# Mutating an antibody Fv against an XRE-family helix-turn-helix domain

An arginine on one helix of the target stood out in this site, with two light-chain loops gathered around it in the starting model. The target was the XRE-family helix-turn-helix domain of a DNA-binding transcriptional regulator from Aneurinibacillus. All structures and binding outcomes here were computed, and none was measured.

Target sequence: MPVLIQRSRLKSLLRQMGKTQRWLAKKIHFPYQRINDYANDRRTMPIEIAINCARALECSVEELFDLEEVSPAEWRSWVASRRKE

Starting Fv: VH: QVQLLESGGKLVKPGGSLRLSCAASGFTFSSYDMIWIRQAPGKGLEWISYINNDGDAIIYADSLMGRFTISRDNAKNSLYLQMNSLRTEDTAVYYCARGPEPKPRGPVIPDAMDHWGQGTLVTVSS VL: DIVMTQSPLSLPVTPGEPASISCRSSQSLLDSDGYNMLEWYLQKPGQSPQLLIYLASNRYSGVPDRFSGSGSGTDFTLKISRVEAEDAGVYYCMQTEDEPWTFGGGTKVEIK

A model of the two together, with the target as the first chain:
Amino acid sequence: MPVLIQRSRLKSLLRQMGKTQRWLAKKIHFPYQRINDYANDRRTMPIEIAINCARALECSVEELFDLEEVSPAEWRSWVASRRKE
Amino acid sequence: QVQLLESGGKLVKPGGSLRLSCAASGFTFSSYDMIWIRQAPGKGLEWISYINNDGDAIIYADSLMGRFTISRDNAKNSLYLQMNSLRTEDTAVYYCARGPEPKPRGPVIPDAMDHWGQGTLVTVSS
Amino acid sequence: DIVMTQSPLSLPVTPGEPASISCRSSQSLLDSDGYNMLEWYLQKPGQSPQLLIYLASNRYSGVPDRFSGSGSGTDFTLKISRVEAEDAGVYYCMQTEDEPWTFGGGTKVEIK
């Protein structure tokens, strides 16, 4: 079954580690405001940033997100919406 | 018995600097996150800064504009707040507070402040 | 920053009667694990604040069961089923969902 990203888990993962978004931004050499945008789902996280966040958090890239399995019909609808870009 | 005791509050002129201390006892200080909160006379509570147990993760309230620095010395069971470029609006009672019990894996509540000090008064006045 | 709005600002209460305090956030306080990152504190006259409720609805150790917290997302309520004289003071909600963490403006409960 295909999956879609429902939301970022950055804030909860950072809490579990006893770290902060500012710590993460510093750790991966990236602007804090952009990390905050990703953590609050205001901006889609690029794959390179996701990989470096996962390395800093010592987790997999998939663990950064709350994922939902979707039906093939829902998946096709989502794919169609991306073509309008 | 968990105890937190703030000290160092006094009268300071605008533009001055002051360092507050919080002495901790009755618990394993190095296992806990620590927090500074302030309360201007007759006003509500304002969270101002957080430092994690290791001292490598720190948050400041936006209102501080980089003028305050939180730090800790786990060997001395002490939390500090260095305040620079003080303004009259920084006049407040300053509290230190401890985060929740030491955290195993699972949900973390680093800012649930289950023990507070008695506060120390900082007055910024000409 | 998440803005926390409390109402009412002042709440005179007759001893033995219920009290209800509202707290609303400008953004959802549900974290990705389903926890509402909201706390309630009480500051009695002349005292340091004390923790009452964490995670929106859990009473801290030693807090009387007349205190209860409820709500989810953006709307939260603290209820006191039968107000006692010792409950007088200022009640604050606080969010810890997103940096920086923020308090509500407070609700003063006065015993009439």
């Amino acid at each position: 079954m295909p999956v879609l990203i429902q939301r970022s888990r950055l804030k909860s993962l950072l809490r579990q580690m006893g770290k902060t978004q500012r710590w993460l931004a510093k750790k991966i050499h990236f602007p804090y405001q952009r990390i905050n945008d990703y953590a609050n789902d205001r901006r889609t996280m690029p794959i390179e940033i996701a990989i470096n966040c996962a390395r800093a958090l010592e987790c997999s890239v998939e663990e950064l997100f709350d994922l939902e399995e979707v039906s093939p019909a829902e998946w096709r609808s989502w794919v169609a919406s991306r073509r309008k870009e | 018995q968990v105890q937190l005791l703030e000290s160092g509050g006094k009268l300071v002129k605008p533009g001055g600097s002051l360092r507050l201390s919080c002495a901790a006892s009755g618990f394993t200080f190095s296992s806990y996150d620590m927090i500074w909160i302030r309360q201007a006379p007759g006003k509500g509570l304002e969270w101002i800064s957080y430092i994690n147990n290791d001292g490598d993760a720190i948050i400041y309230a936006d209102s501080l504009m980089g003028r305050f620095t939180i730090s800790r010395d786990n060997a001395k069971n002490s939390l500090y707040l260095q305040m620079n470029s003080l303004r009259t609006e920084d006049t407040a009672v300053y509290y230190c507070a401890r985060g929740p019990e030491p955290k195993p894996r699972g949900p973390v509540i680093p800012d649930a402040m289950d023990h507070w000090g008695q506060g120390t008064l900082v007055t910024v006045s000409s | 920053d998440i803005v926390m709005t409390q109402s009412p600002l002042s709440l005179p209460v007759t001893p033995g009667e219920p009290a209800s305090i509202s707290c609303r956030s400008s953004q959802s306080l549900l974290d990705s694990d389903g926890y509402n990152m909201l706390e309630w504190y009480l500051q009695k006259p002349g005292q340091s604040p004390q923790l009452l409720i964490y995670l929106a609805s859990n009473r801290y150790s030693g807090v009387p069961d007349r205190f209860s917290g409820s709500g989810s997302g953006t709307d939260f309520t603290l209820k006191i089923s039968r107000v006692e004289a010792e409950d007088a003071g200022v009640y604050y909600c606080m969010q810890t969902e997103d940096e920086p963490w923020t308090f509500g403006g407070g609700t003063k409960v006065e015993i009439k």

Antibody residues carry a VH or VL label and are numbered sequentially along each chain. Unlabelled residues, such as that arginine, Arg15, belong to the target. Each round was built on and compared with the baseline, the best design up to that point.

## Round 1: VH Asp56Arg

VH Asp56, in CDR-H2, formed a salt bridge with target Lys19. With arginine there, predicted binding was far weaker, and the mutation was dropped. No reliable pose emerged, plausibly because an attraction to the lysine had become a repulsion.

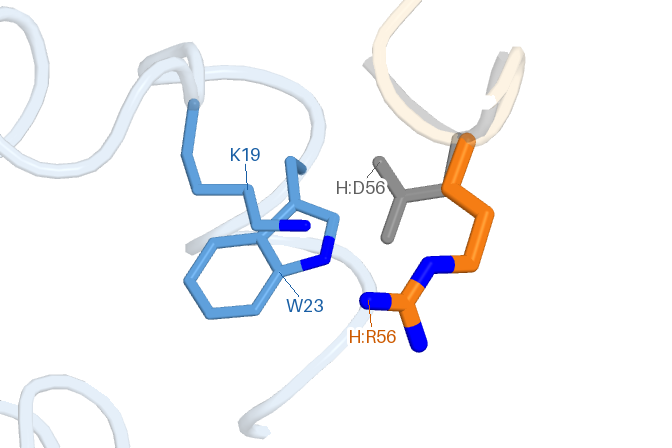
VH Asp56Arg overlaid on the baseline pose, with the old side chain gray, the new one orange, and target Lys19 and Trp23 blue. In every panel, a dashed line is a polar contact in that particular model; a bond that most other predictions lack is treated as absent in the text.

## Round 2: VH Pro104Ile + VH Pro110Gly + VL Met37Leu

Neither CDR-H3 proline made a lasting target contact, while VL Met37 in CDR-L1 lay against Arg15. The variant came out far behind in the prediction and was discarded. Its placement was uncertain. A looser loop or poorer packing by the branched leucine could have been responsible.

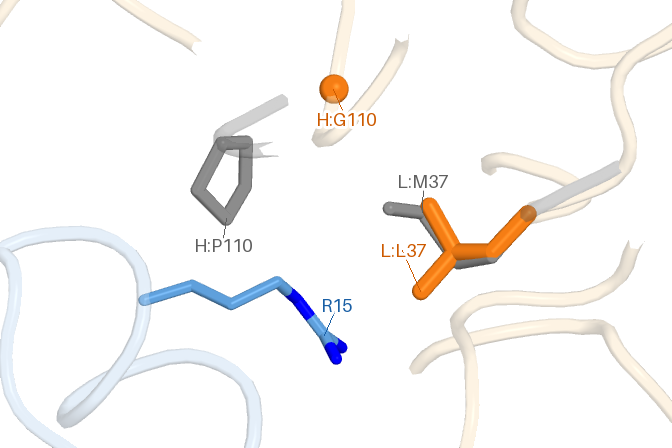
VL Met37Leu and VH Pro110Gly overlaid on the baseline pose, with target Arg15.

## Round 3: VH Ile58Glu

VH Ile58 in CDR-H2 only grazed Thr20 and Arg22. Glutamate was predicted to improve binding and entered the baseline. It formed a salt bridge with Lys26 and a backbone hydrogen bond to Thr20, while VL Glu99 gained a hydrogen bond to Tyr32. An acid probably suited this basic patch better than an underused hydrophobic group.

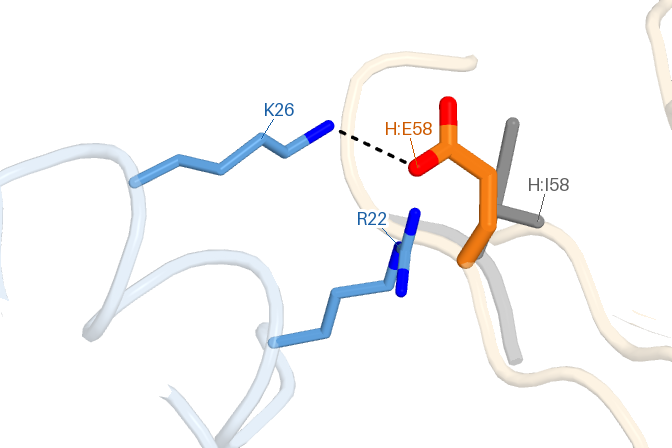
VH Ile58Glu with target Arg22 and Lys26.

## Round 4: VH Glu58Gln

Glutamine replaced the new glutamate that contacted Thr20 and Lys26, keeping its size but removing its charge. Predicted affinity decreased sharply, so glutamate stayed. The variant had no dependable pose. Losing the salt bridge likely contributed, but does not explain the whole drop, since the uncharged isoleucine had supported an interface.

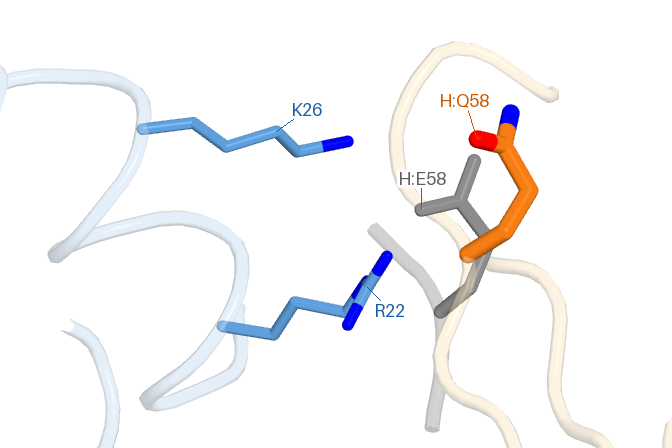
VH Glu58Gln overlaid on the baseline pose, with target Arg22 and Lys26.

## Round 5: VL Asp98Asn

In CDR-L3, VL Asp98 rested against Lys11 and hydrogen-bonded to Gln21, Asn36 and Asn40. The mutation was expected to hurt badly and was not kept. The complex could not be modelled with confidence. Asparagine removes the charge and swaps an acceptor oxygen for a donor group, which may have upset this polar network.

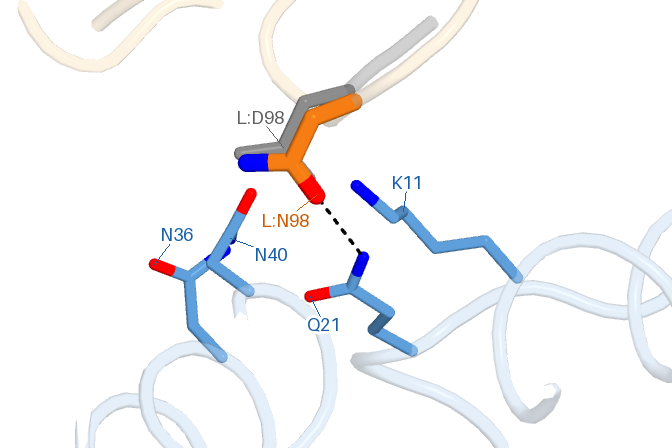
VL Asp98Asn with target Lys11, Gln21, Asn36 and Asn40.

## Round 6: VH Asp56Thr + VL Asp31Ser + VL Ser32Arg

VH Asp56 paired with Lys19. In CDR-L1, VL Asp31 made a salt bridge to Arg15, and VL Ser32 leaned on Arg9. Predicted binding was weaker, and the baseline stood.

VH Thr56 hydrogen-bonded to Lys19, VL Ser31 hardly reached Arg15, and VL Arg32 pressed against the similarly charged Arg7. VL Glu99 also lost its bond to Tyr32. Removing acids while adding a base was probably a poor match for this positive surface.

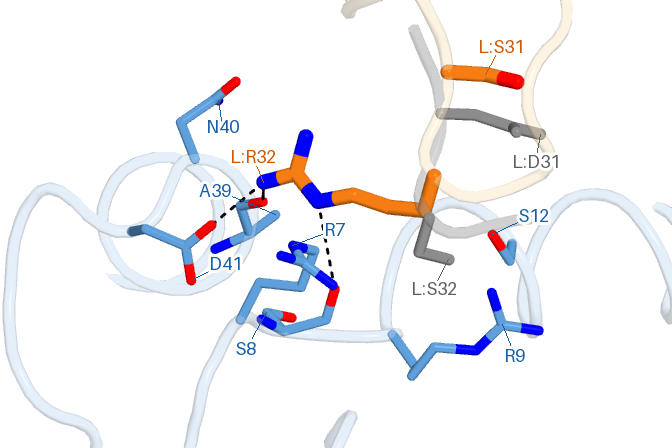
VL Ser32Arg and VL Asp31Ser with target residues including Arg7, Arg9 and Ser12.

## Round 7: VH Asp54Glu + VH Asp56Leu + VL Glu97Asp

VH Asp54 in CDR-H2 brushed Lys19, the salt-bridge partner of VH Asp56. VL Glu97 in CDR-L3 bridged to Lys11 and Arg15 and made a backbone hydrogen bond to the latter. The set was predicted to impair binding severely and was rejected. No clear pose resulted. Leucine cannot pair with a charge, and the shorter aspartate may have lacked reach.

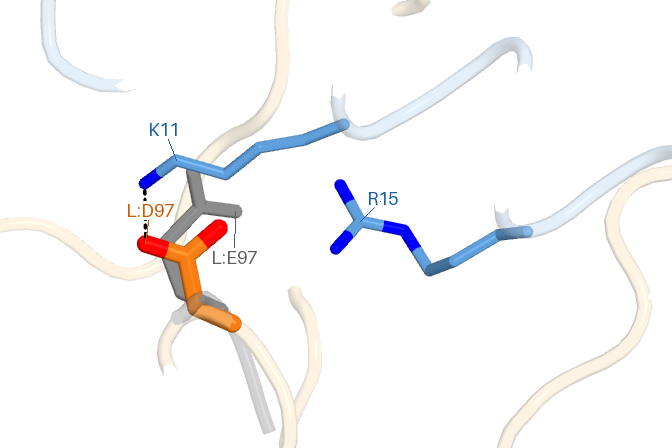
VL Glu97Asp with target Lys11 and Arg15.

## Round 8: VH Ala57Asp + VH Glu58Gln + VL Met37Ala

VH Ala57 nestled against Lys19, Thr20 and Trp23, VH Glu58 held Thr20 and Lys26, and VL Met37 lay on Arg15. Predicted affinity fell steeply, leaving the baseline unchanged. The pose was unreliable. VH Glu58Gln had done similar damage alone, so little could be learned about the other mutations.

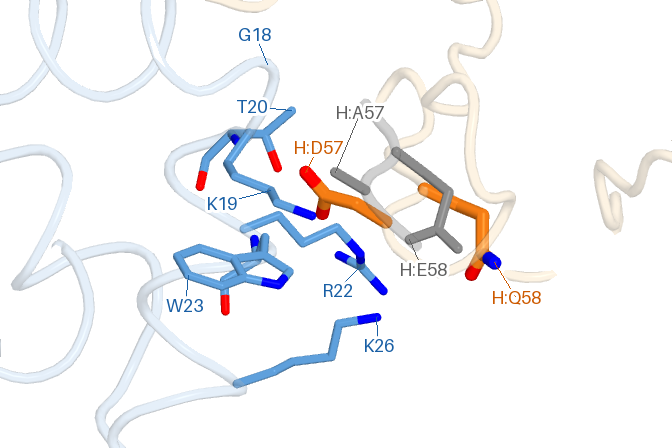
VH Ala57Asp and VH Glu58Gln overlaid on the baseline pose, near target Lys19, Thr20, Trp23 and Lys26.

## Round 9: VH Asn52Arg + VH Ile59Leu + VL Asp98Glu

In CDR-H2, VH Asn52 hydrogen-bonded to the Gly18 backbone and VH Ile59 touched Thr20. VL Asp98 contacted Lys11, Gln21, Asn36 and Asn40. This combination finished far behind in the prediction and was set aside. It gave no trustworthy contacts, though longer side chains may have crowded places where short polar ones had fitted.

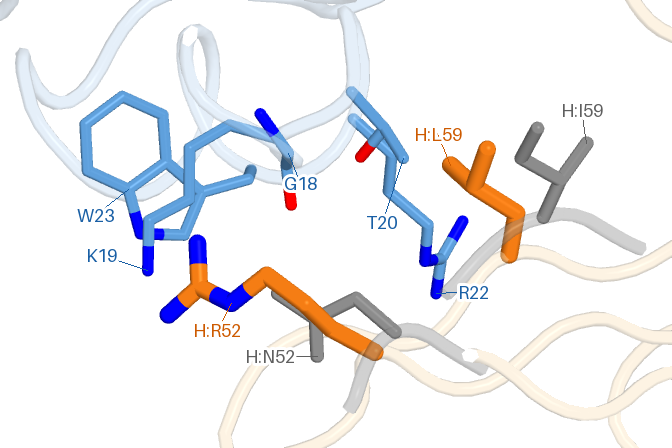
VH Asn52Arg and VH Ile59Leu overlaid on the baseline pose, near target Gly18, Lys19 and Thr20.

## Round 10: VH Tyr50His + VL Glu97Arg + VL Asp98Glu

VH Tyr50 in CDR-H2 sat against Thr20, VL Glu97 paired with Lys11 and Arg15, and VL Asp98 bonded to Gln21, Asn36 and Asn40. Predicted binding was much weaker, and nothing was carried forward. The Fv found no convincing placement. Reversing the charge beside Lys11 and Arg15 was a likely cause, although it was not tested alone.

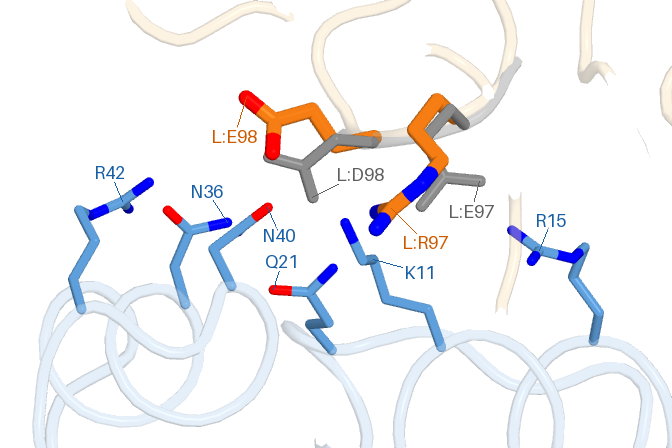
VL Asp98Glu and VL Glu97Arg overlaid on the baseline pose, near target Lys11, Arg15, Gln21 and Asn40.

## Round 11: VH Gly106Arg + VL Asp33Glu

VH Gly106 in CDR-H3 had no regular partner, while VL Asp33 in CDR-L1 formed a salt bridge with Arg9 and a hydrogen bond to Ser12. Predicted affinity increased, and both mutations joined the baseline.

VL Glu33 kept the Arg9 bridge, and VL Ser32 took over the bond to Ser12. VH Arg106 made no stable contact. The longer acid may have let CDR-L1 settle more comfortably, but neither mutation could be credited individually.

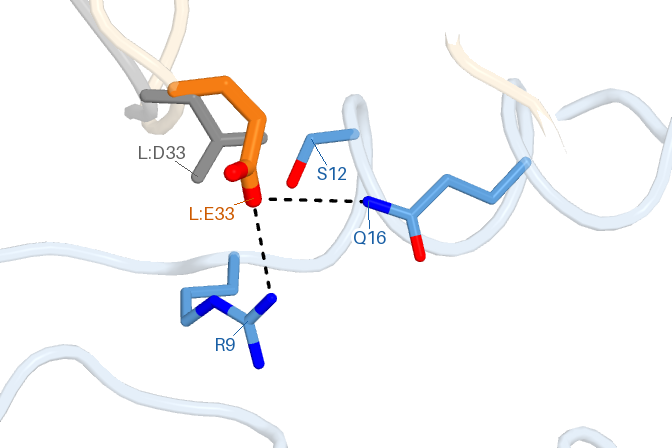
VL Asp33Glu with target Arg9, Ser12 and Gln16.

## Round 12: VH Arg106Glu + VL Thr96Gln

VH Arg106 had no lasting hold on the target, and VL Thr96 in CDR-L3 by then only skimmed Arg15. The pair was expected to hurt binding and was dropped. VL Gln96 made a backbone hydrogen bond to Arg15, VH Glu106 remained unengaged, and VL Glu99 lost its bond to Tyr32. That exchange did not clearly explain the decline.

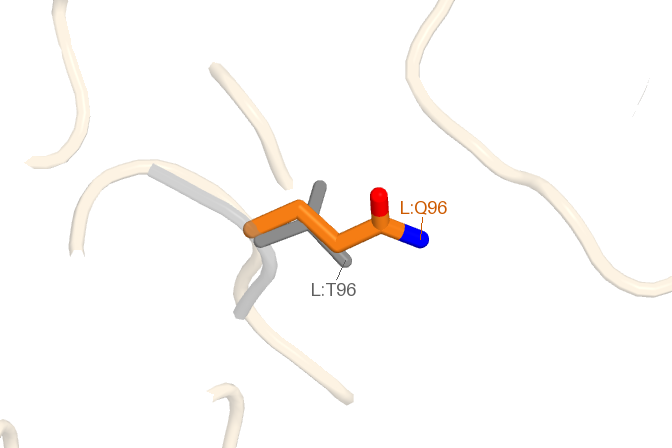
Close-up of VL Thr96Gln, with no target residue near enough to be drawn.

## Round 13: VH Asp111Gln + VL Glu99Thr

VH Asp111 in CDR-H3 made glancing contact with Arg15. VL Glu99 in CDR-L3 lay along Thr20 and Gln21, hydrogen-bonding to the Gln21 backbone and to Tyr32. A large decrease in predicted affinity left the baseline in place. No pose was well defined. Threonine may have been too short to span those partners, and losing negative charge may have added to the cost.

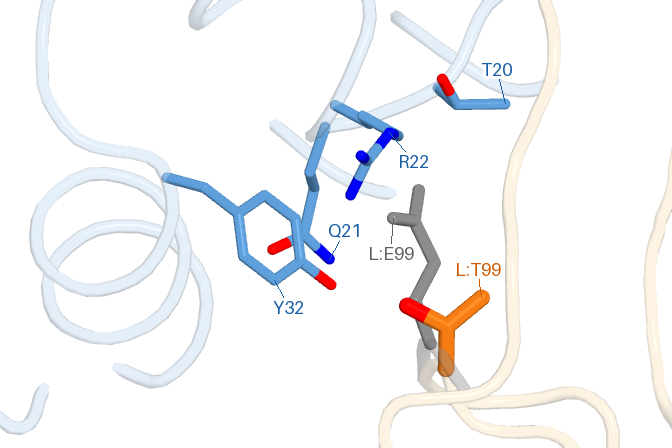
VL Glu99Thr overlaid on the baseline pose, with target Thr20, Gln21, Arg22 and Tyr32.

## Round 14: VH Asn52Asp + VL Leu30Ile + VL Ser32Gln

VH Asn52 bonded to the Gly18 backbone. In CDR-L1, VL Leu30 had no consistent contact, while VL Ser32 touched Arg9 and bonded to Ser12. The mutations were predicted to impair binding greatly and were discarded. The pose was doubtful. Aspartate lacks asparagine's side-chain hydrogen-bond donor and glutamine needs more room than serine, so either could have mattered.

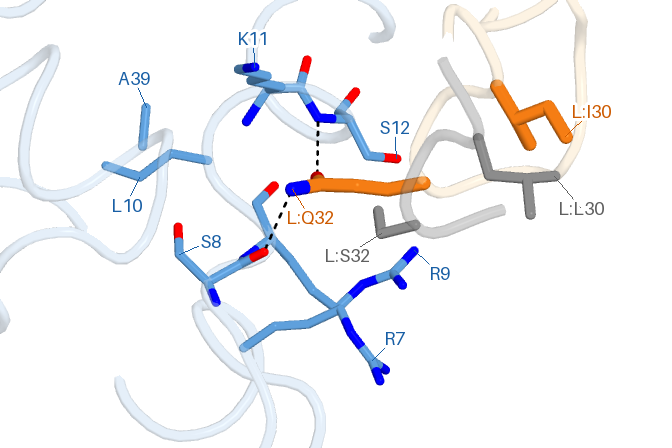
VL Ser32Gln and VL Leu30Ile with target residues including Arg7, Arg9 and Ser12.

## Round 15: VH Asp56Glu + VH Glu58Tyr

VH Asp56 and VH Glu58 formed salt bridges with Lys19 and Lys26 respectively, and VH Glu58 also bonded to Thr20. The variant came out behind in the prediction and was not adopted.

VH Glu56 preserved its bridge, but VH Tyr58 offered only a hydrogen bond to Lys26. Elsewhere, VH Pro102 met Gly18, VH Arg105 met Gln16, and VL Leu30 made a backbone hydrogen bond to Arg7. These gains apparently did not offset the lost Lys26 charge pair and Thr20 bond.

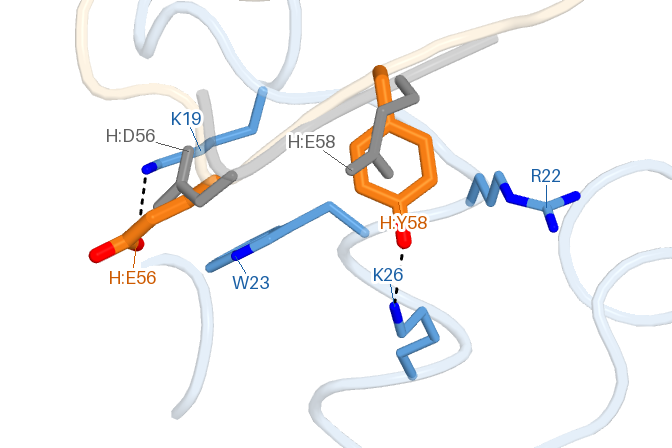
VH Glu58Tyr and VH Asp56Glu with target Lys19, Arg22, Trp23 and Lys26.

## Round 16: VL Leu30Ile + VL Glu33Phe + VL Thr96Ile

VL Leu30 lacked a steady partner, VL Glu33 paired with Arg9, and VL Thr96 grazed Arg15. Predicted binding weakened, so the baseline held.

VL Phe33 lay against Ser12 and Gln16, and VL Ile96 still scarcely met Arg15. VL Ile30 and VL Asp31 gained backbone hydrogen bonds to Arg7, while VL Asp31 and the VL Ser32 backbone bonded to Ser12. However, the Arg9 salt bridge disappeared, as did the bonds from VL Asp98 to Asn36 and VL Glu99 to Tyr32. These losses probably weighed more.

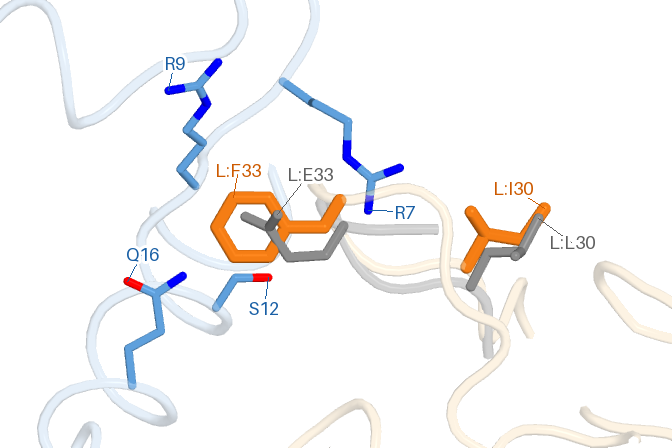
VL Glu33Phe and VL Leu30Ile with target Arg7, Arg9, Ser12 and Gln16.

## Round 17: VH Arg105Gly

VH Arg105 in CDR-H3 made only faint contact with Gln16. Glycine was expected to hurt binding, and arginine was retained. VH Gly105 had no persistent partner. So small a contact change explained little, though glycine may have made the loop too flexible.

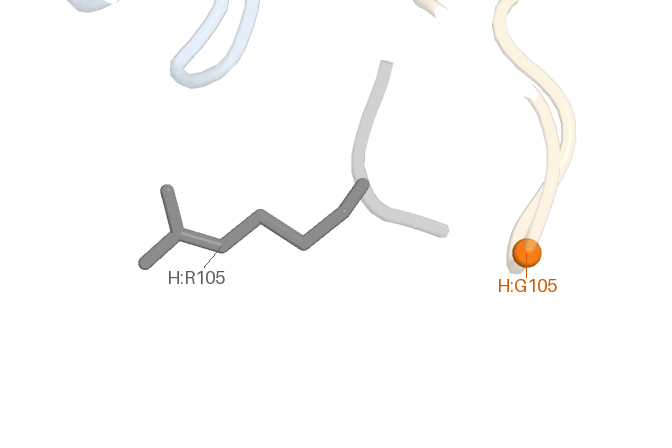
VH Arg105Gly with the old binder overlaid on the new pose and no target residue near enough to be drawn.

## Round 18: VH Lys103Arg + VH Pro110Gly + VL Trp101Pro

VH Lys103 and VH Pro110 in CDR-H3, like VL Trp101 in CDR-L3, had no sustained target contact. The variant came out ahead in the prediction and became the baseline.

VH Arg103 hydrogen-bonded to the Arg15 backbone, while VH Gly110 and VL Pro101 stayed unengaged. Arg7 gained backbone hydrogen bonds from VL Leu30 and VL Asp31 and a salt bridge from VL Glu97. VH Asp54 lost a bridge it had by then formed with Lys19. The loops may have resettled against the target, though no single mutation could claim the gain. VH Pro110Gly, also present in round 2, was evidently tolerable in this setting.

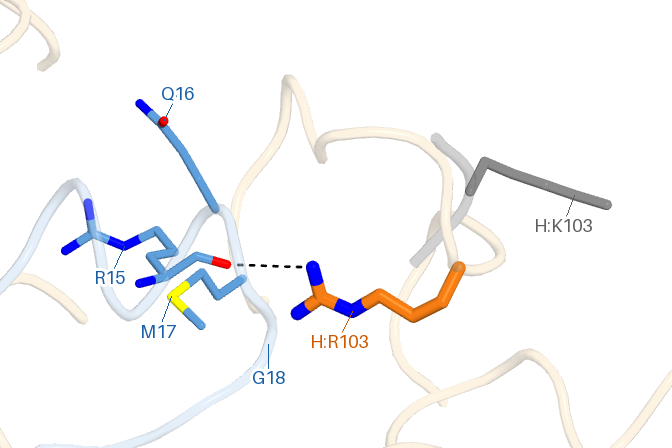
VH Lys103Arg with target Arg15, Gln16, Met17 and Gly18.

## The final design and what the target wants

The round 18 variant was the best overall, with a confidently modelled interface and far stronger predicted binding than the start. It carried VH Ile58Glu + VH Lys103Arg + VH Gly106Arg + VH Pro110Gly + VL Asp33Glu + VL Trp101Pro.

Final Fv: VH: QVQLLESGGKLVKPGGSLRLSCAASGFTFSSYDMIWIRQAPGKGLEWISYINNDGDAEIYADSLMGRFTISRDNAKNSLYLQMNSLRTEDTAVYYCARGPEPRPRRPVIGDAMDHWGQGTLVTVSS VL: DIVMTQSPLSLPVTPGEPASISCRSSQSLLDSEGYNMLEWYLQKPGQSPQLLIYLASNRYSGVPDRFSGSGSGTDFTLKISRVEAEDAGVYYCMQTEDEPPTFGGGTKVEIK

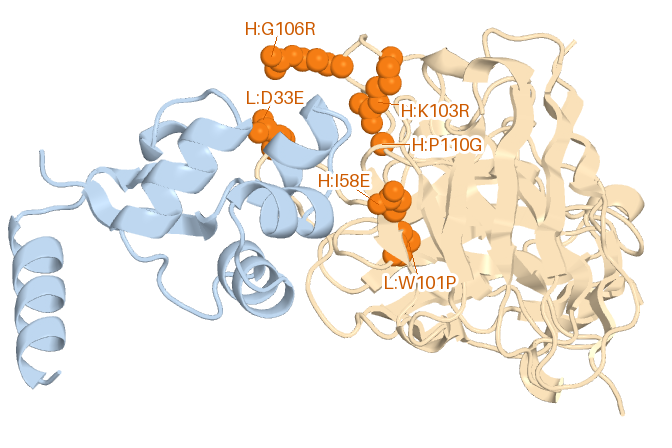
The whole final complex, with the target pale blue, the binder pale orange and side chains that differ from the start as orange spheres.

The predictions favored acids facing the target's basic residues: VH Asp56 at Lys19, VH Glu58 at Lys26, VL Asp31 at Arg15, VL Glu33 at Arg9, and VL Glu97 at Arg7 and Lys11. VL Asp98 combined a Lys11 salt bridge with hydrogen bonds to Gln21, Asn36 and Asn40. Single mutations supported VH Asp56, VH Glu58 and VL Asp98 most directly, whereas evidence for the others came from combinations.

Around those charges, the favored design kept close packing on Thr20 from aromatic VH Tyr50, small VH Ala57, aliphatic VH Ile59 and long VL Glu99, with VL Met37 against Arg15. Polar VH Asn52 and VH Arg103 bonded to the target backbone, and arginine was preferred to glycine at VH position 105.

The predictions argued against neutralizing or reversing the interface acids and, less directly, against enlarging VL Ser32 or changing side-chain length at VL Glu97 and VL Asp98. Variants that gave up the Lys26 or Arg9 salt bridge were predicted to bind more weakly even when they gained contacts elsewhere.